Designing a minibinder against an actinomycete sensor histidine kinase

The target is a sensor histidine kinase from Actinomycetes, possibly just one domain of it. Its site combines helices, strands and loops, with hydrophobic side chains set among several arginines.

Target sequence: MVLTKPEPAQVGAQWYRERMLWNTAVAGGSIVLSLGGGLVAFETTASLLLRARKVMEDSGIEMPPTVLDRRGRTAVVLAESDGAVLGQCQMPGGVRYLMAPSTVELPVVHVAAAAQDRSWVRCPKADDRRLPSASSVLAALIAVVPPGLRPARPVTAAARTRTLIG

Starting binder, 73 residues: MSKKEKAEKKLDKLMKKLEKVLEEGKKDKKKAEKEAKKILKEAKKIVKKFPELKGILIKMIFFFLNFIQEEDQ

Here is the predicted structure of the unmutated complex.
């Protein structure tokens, strides 16, 4: 351990662990988030997510914590597993569902977006750790994909909701 | 340096300028929105010529939209 000044990635990983209660570690100078414990993610194109943002906003859903790569091509959106979106669910074209044991690279907090390979466009909030449900995020993504890229079979969320009610 | 690499560097400079304008604009949102729109318009011209750089423009748009939304609440 360096007694004079800890590395920014180590400080950032500690911040996520202490303030967000996320499972983070430092690997190769990067902060790596391990998904699990109800934390899941969607990987999609930034352009598709921009369109889905409008759908979420119109539905009263605040945009979830979202990381973009430096070139703005790939977006990773964090969500809470609700048991309705499973690994075998068919995703719309251009969308990947990420869950344990997958990992997500996170930005170093308090470092400028231009100075690192990942940046938050919606920062996580230590005073409001709530995440939207995976089903709500997926529904917004489905709503904005071109019809030819939509899944042929609906996500099983409706079937699980009926079971829970009954 | 290729034309694409020069365009990419210019977009990176515009991104830095946008970040500064939005951070300083917390004190005067209307002025910041006007300046940010000018920056976005310039970025759009670059992306029209180099569509493969569209991702950087989308990132800039996200930053702008988040700035607008924060003031609405």
């Amino acid at each position: 351990m360096v007694l004079t000044k800890p590395e920014p990635a180590q400080v950032g990983a500690q911040w996520y662990r202490e303030r967000m209660l996320w499972n983070t570690a430092v690997a190769g100078g990067s902060i790596v988030l391990s998904l699990g414990g109800g934390l899941v993610a969607f990987e999609t194109t930034a352009s598709l997510l921009l369109r889905a943002r409008k759908v979420m906003e119109d539905s009263g859903i605040e945009m979830p914590p979202t990381v973009l790569d430096r070139r703005g091509r790939t977006a990773v959106v964090l969500a809470e597993s609700d048991g309705a979106v499973l690994g075998q669910c068919q995703m719309p074209g251009g969308v990947r569902y990420l869950m344990a044991p997958s990992t997500v690279e996170l930005p170093v907090v308090h470092v400028a977006a231009a100075a690192q390979d990942r940046s938050w466009v919606r920062c996580p909030k230590a005073d409001d750790r709530r995440l939207p449900s995976a089903s709500s995020v997926l529904a917004a993504l489905i709503a904005v994909v071109p019809p030819g890229l939509r899944p042929a079979r609906p996500v099983t969320a409706a079937a699980r909701t009926r079971t829970l009610i009954g | 340096m290729s034309k694409k690499e020069k365009a990419e560097k210019k977009l990176d400079k515009l991104m830095k300028k946008l970040e500064k304008v939005l951070e300083e604009g917390k004190k005067d949102k209307k002025k910041a929105e006007k300046e940010a729109k000018k920056i976005l318009k310039e970025a759009k011209k670059i992306v029209k010529k180099f569509p493969e750089l569209k991702g950087i423009l989308i990132k800039m748009i996200f930053f702008f939209l988040n700035f607008i939304q924060e003031e609405d609440q």

All structures and binding effects here are predicted by computer, not measured in a laboratory. The binder meets the target through its helices 1 and 3. Each step mutates the template, the best design so far, and is judged against it.

1. Problem: What happens when p.Glu8Asp in helix 1 joins p.Ile56Asp, p.Ile58Phe and p.Gln69Asp in helix 3? Solution: The set is expected to hurt, and no reliable pose emerges. In the template, Glu8 and Ile56 hold target Arg71, Ile58 rests against target Ala46, Ser47 and Leu50, and Gln69 hydrogen-bonds to target Arg53. No single mutation can be blamed.

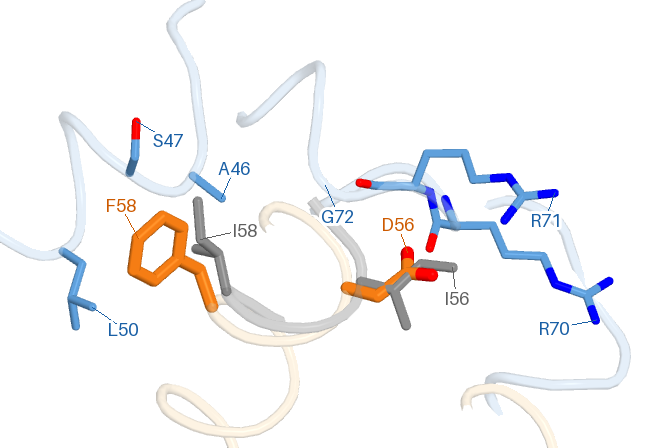
Binder p.Ile58Phe and p.Ile56Asp near target Leu50 and Arg71, with old side chains gray, new ones orange and target residues blue. Here and below, any dashes link polar atoms that lie close in one sampled model; the discussion ignores those that don't recur across predictions.

2. Problem: How do p.Leu65Trp and p.Asn66Ile fare in helix 3? Solution: They are expected to hurt, leaving the placement uncertain. Template Leu65 leans on target Arg53, while Asn66 hydrogen-bonds to that arginine and the target's Val121 backbone. Isoleucine cannot make those side-chain bonds, and tryptophan may be too bulky.

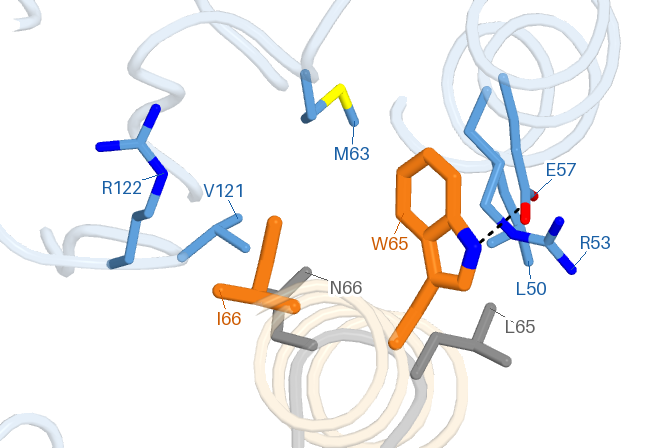
Binder p.Asn66Ile and p.Leu65Trp near target Arg53 and Val121.

3. Problem: What does p.Glu19Ser do in helix 1? Solution: It is expected to make little difference, and the template stays. Glu19 only grazes target Ala113 and Ala114, so little seems lost when serine makes no lasting contact.

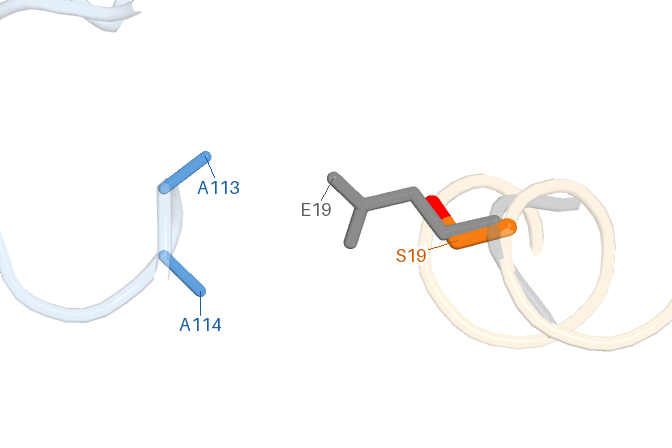
Binder p.Glu19Ser near target Ala113 and Ala114.

4. Problem: What follows from p.Asp12Gln in helix 1 with p.Gly55Thr in helix 3? Solution: Expect the pair to hurt greatly; no dependable pose is found. Glutamine lacks the charge behind Asp12's salt bridges to target Arg70 and Arg71. Threonine adds bulk where Gly55 skims the target's Arg71–Arg73 loop. Either could matter.

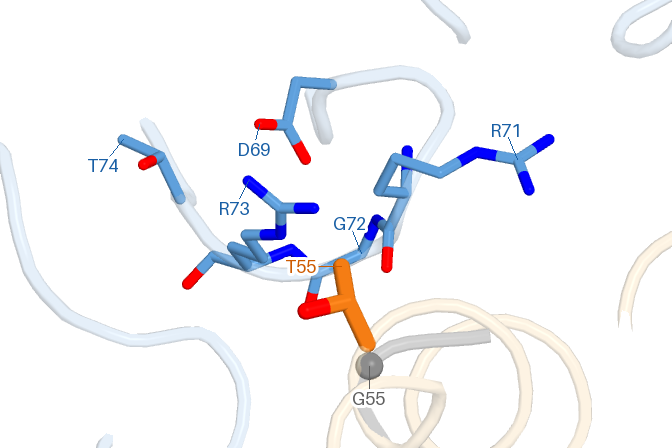
Binder p.Gly55Thr, overlaid on the template's pose, near target Arg71, Gly72 and Arg73.

5. Problem: How does p.Glu19Lys compare with the template? Solution: This charge reversal is expected to hurt, and the pose becomes doubtful. Since serine is tolerated, losing Glu19's faint contacts is an unlikely cause. Added positive charge may suit this arginine-rich site poorly.

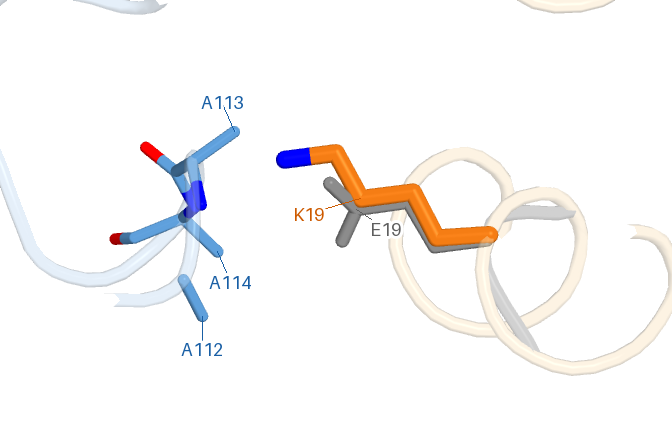
Binder p.Glu19Lys, overlaid on the template's pose, near target Ala112, Ala113 and Ala114.

6. Problem: What comes of p.Glu8Arg together with p.Gln69Ser? Solution: The combination is expected to hurt, with no convincing pose. Arginine puts a like charge where Glu8 pairs with target Arg71, and serine may be too short to keep Gln69's hydrogen bond to target Arg53.

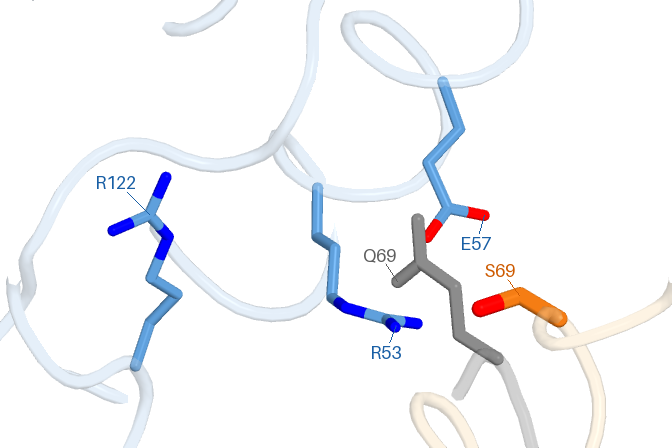
Binder p.Gln69Ser near target Arg53, Glu57 and Arg122.

7. Problem: What is the effect of p.Phe62Trp in helix 3? Solution: No real change is expected, so the template stands. Phe62 nestles among target Leu49, Leu50, Arg53, Met63 and Val121. Tryptophan keeps these neighbors and adds target Thr66 and Leu68. The pocket apparently accepts a larger ring without rewarding it.

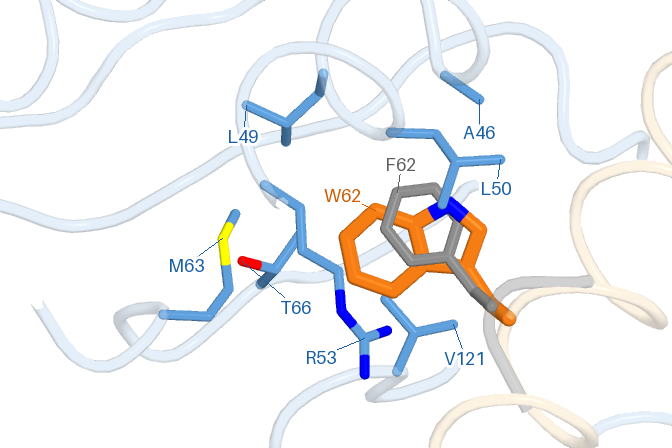
Binder p.Phe62Trp near target Leu49, Leu50, Met63 and Val121.

8. Problem: How do p.Met15Phe and p.Lys16Glu act in helix 1? Solution: They are expected to help, and become part of the template. Met15 has no consistent partner, whereas Phe15 lies against target Ala113 and Ala114, whose small side chains leave room for a ring. Glu16 touches Ala114 as lysine does, perhaps with a more suitable charge. Elsewhere, binder Phe62 gains target Leu68, and binder Lys59 loses its hydrogen bond to target Ser119. The credit cannot be divided.

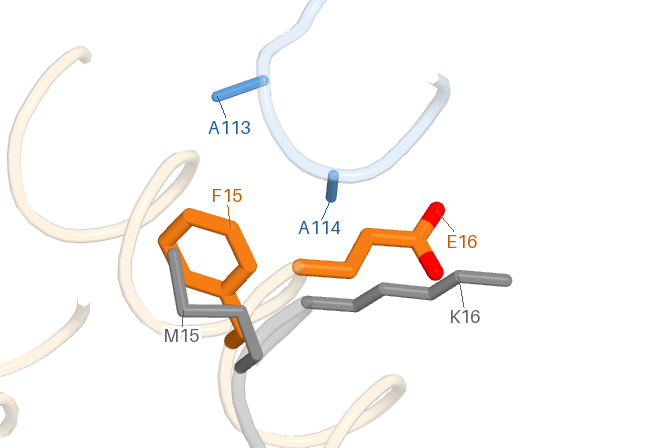
Binder p.Met15Phe and p.Lys16Glu near target Ala113 and Ala114.

9. Problem: What does p.Gly55Ser do in helix 3? Solution: This small change is expected to hurt badly, and the binder finds no trustworthy placement. Gly55 in this template forms a backbone-to-backbone hydrogen bond with target Arg71. So close an approach may leave no room for a side chain, which would also fit step 4.

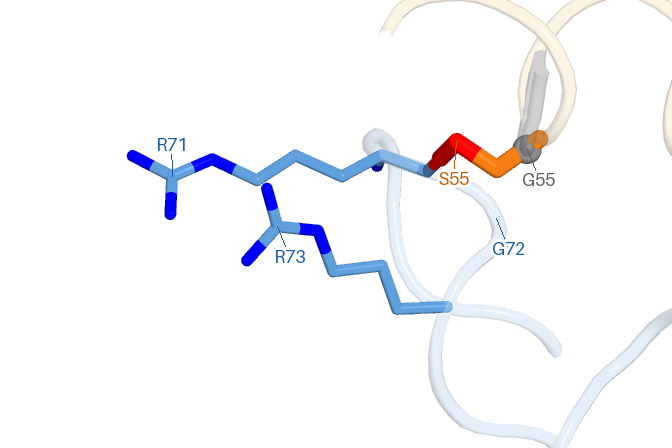
Binder p.Gly55Ser near target Arg71, Gly72 and Arg73.

10. Problem: Where does p.Phe62Tyr leave the design? Solution: The added hydroxyl is expected to hurt. Tyrosine hydrogen-bonds to the backbone of target Ala46 and Leu50 but stops packing against Leu49 and Arg53. Binder Gln69 gains a bond to target Glu57, while binder Asp12 loses its salt bridge to target Arg70. The new polar bonds seemingly fail to repay these losses.

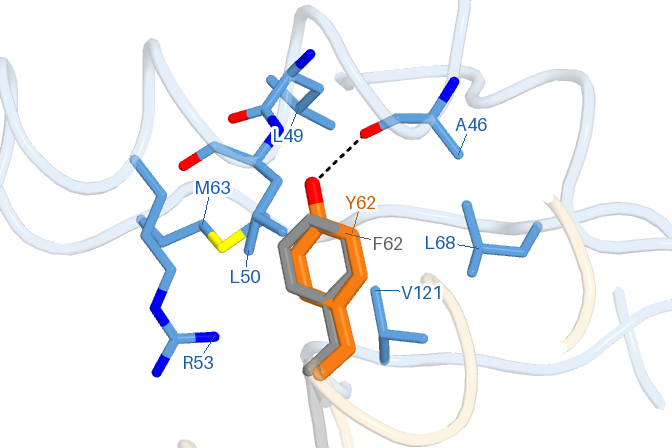
Binder p.Phe62Tyr near target Ala46, Leu49, Leu50 and Arg53.

11. Problem: What results from p.Phe15Met with p.Glu19Lys? Solution: Together they are expected to hurt, and the pose is unresolved. The ring against target Ala113 and Ala114 is removed. So is Glu19, which in this template packs against target Ala112 and Ala113 and hydrogen-bonds to the Ala113 and Ala114 backbone. Lysine cannot accept such bonds.

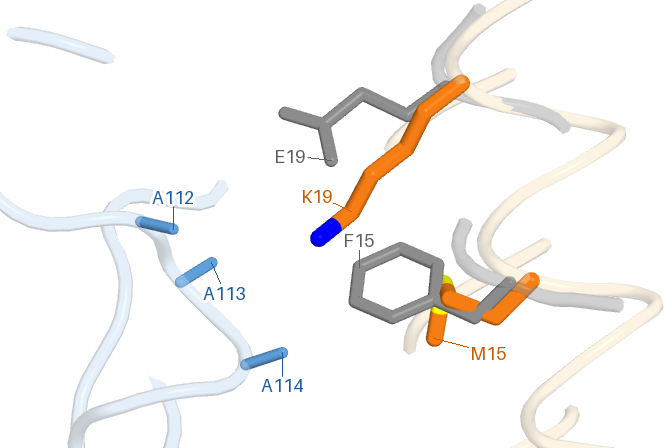
Binder p.Glu19Lys and p.Phe15Met near target Ala112, Ala113 and Ala114.

12. Problem: How do p.Phe15Met, p.Glu16Gln, p.Lys59Leu and p.Gln69Arg fare together? Solution: They are expected to hurt severely, yielding no reliable pose. Both template residues from step 8 leave the target's alanine patch. Leucine cannot copy Lys59's hydrogen bond to the target's Arg70 backbone, and Arg69 could repel target Arg53, Gln69's partner. Their shares are unknown.

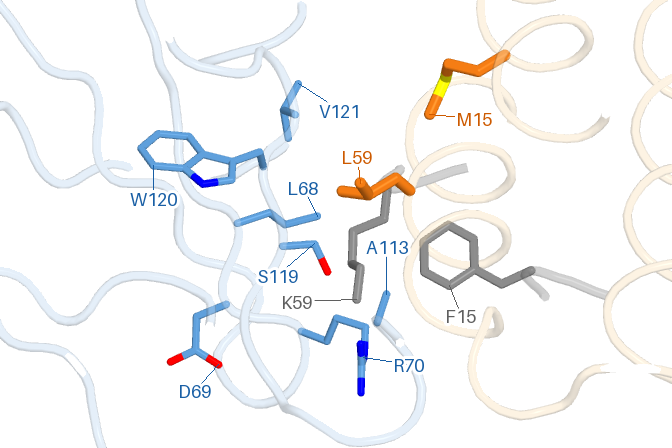
Binder p.Lys59Leu and p.Phe15Met near target Leu68, Arg70 and Ala113.

13. Problem: What do p.Ile56Leu and p.Phe62Glu do in helix 3? Solution: The pair is expected to hurt a great deal, with no credible placement. Glutamate brings charge into Phe62's largely hydrophobic pocket, a plausible cause. Leucine also reshapes the side chain against target Arg71 and cannot be excused.

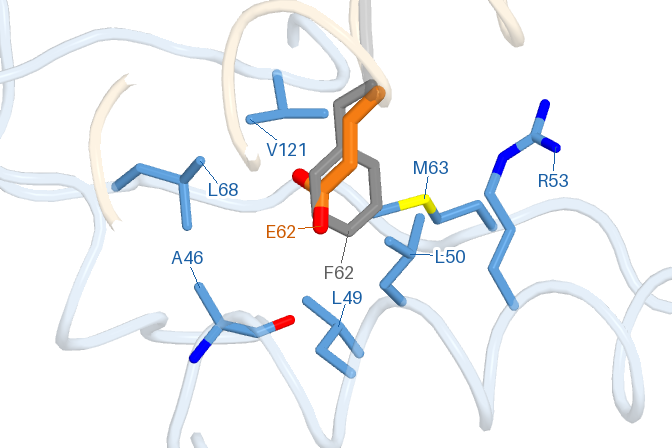
Binder p.Phe62Glu, overlaid on the template's pose, near target Leu49, Leu50 and Val121.

14. Problem: What about p.Ile56Met alone? Solution: It is expected to help greatly, and the template adopts it. Like isoleucine, methionine packs against target Arg71 and shares a backbone hydrogen bond with it; binder Phe62 loses target Leu68. These contacts do not explain the gain, though a flexible, unbranched chain may fit the arginine better.

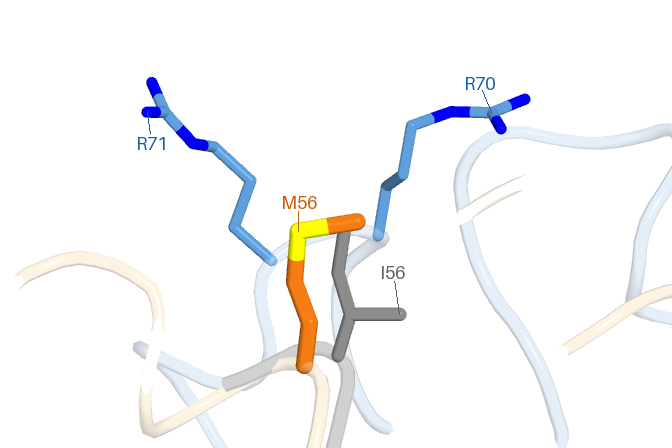
Binder p.Ile56Met near target Arg70 and Arg71.

15. Problem: How does p.Glu19His fare? Solution: Histidine is expected to hurt sharply. It only brushes target Ala113, giving up Glu19's packing and its hydrogen bonds to the target's Ala113 and Ala114 backbone. Binder Asn66 newly touches target Arg122, apparently too little to compensate. Position 19 seems to matter more now than in step 3, when it was hardly engaged.

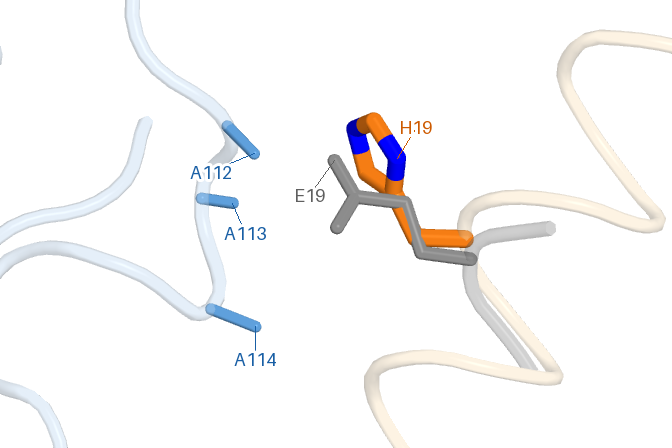
Binder p.Glu19His near target Ala112, Ala113 and Ala114.

16. Problem: What happens with p.Lys4Glu and p.Lys10Arg in helix 1, plus p.Phe62Leu and p.Asn66Met in helix 3? Solution: The set is expected to help and is carried forward. Glu4 removes a like charge near target Arg71, though neither it nor Arg10 makes lasting contact. Leu62 keeps only target Leu49 and Leu50. Met66 trades asparagine's bond to the target's Val121 backbone for packing against Met63, Val121 and Arg122, perhaps covering ground the phenylalanine vacates. Binder Glu8 gains a salt bridge to target Arg70. No mutation's contribution is isolated.

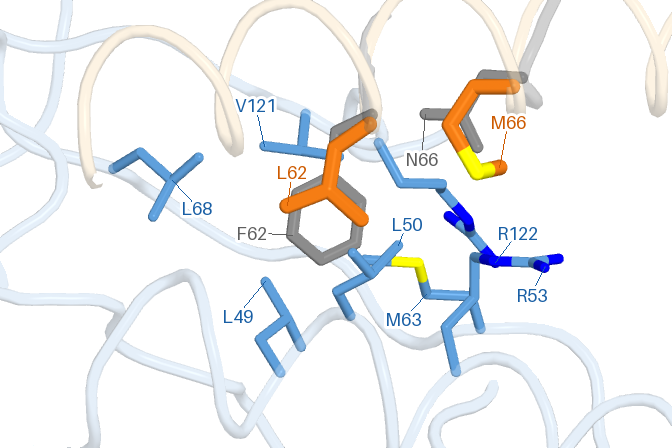
Binder p.Phe62Leu and p.Asn66Met near target Leu49, Leu50, Met63, Val121 and Arg122.

The best design carries the mutations of steps 8, 14 and 16. It is predicted to be far better than the start, with a confidently modelled interface.

Final sequence: MSKEEKAEKRLDKLFEKLEKVLEEGKKDKKKAEKEAKKILKEAKKIVKKFPELKGMLIKMILFFLMFIQEEDQ

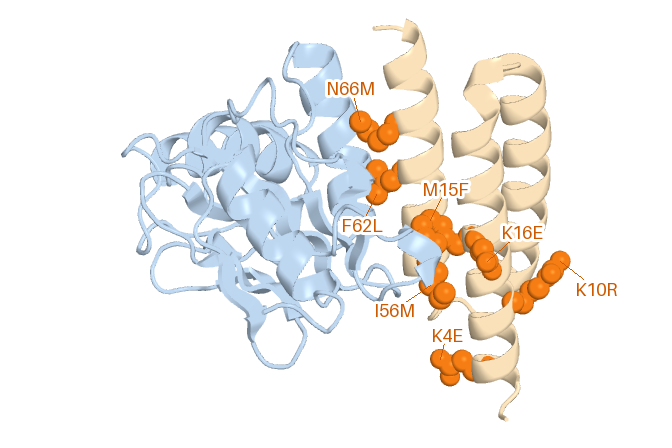
The whole final complex, target pale blue and binder pale orange, with side chains that differ from the start as orange spheres.

What does this target want? In helix 1, the predictions favor acidic Glu8 and Asp12 facing target Arg70 and Arg71, with Phe15, Glu16 and the hydrogen-bond acceptor Glu19 along target Ala112–Ala114. In helix 3, they favor Gly55 and flexible Met56 beside target Arg71, and retain Lys59 at the target's Arg70 backbone. Hydrophobic binder side chains carry the rest: Ile58, Ile61 and Leu62 around target Leu50, Phe63 and Met66 around target Val121, and Leu65 against target Arg53.

The clearest predicted liabilities are serine at binder position 55, lysine or histidine at 19, and tyrosine at 62. More tentatively, because the evidence comes from combined mutations, they argue against burying charge at 62 or placing positive charge beside the target's arginines.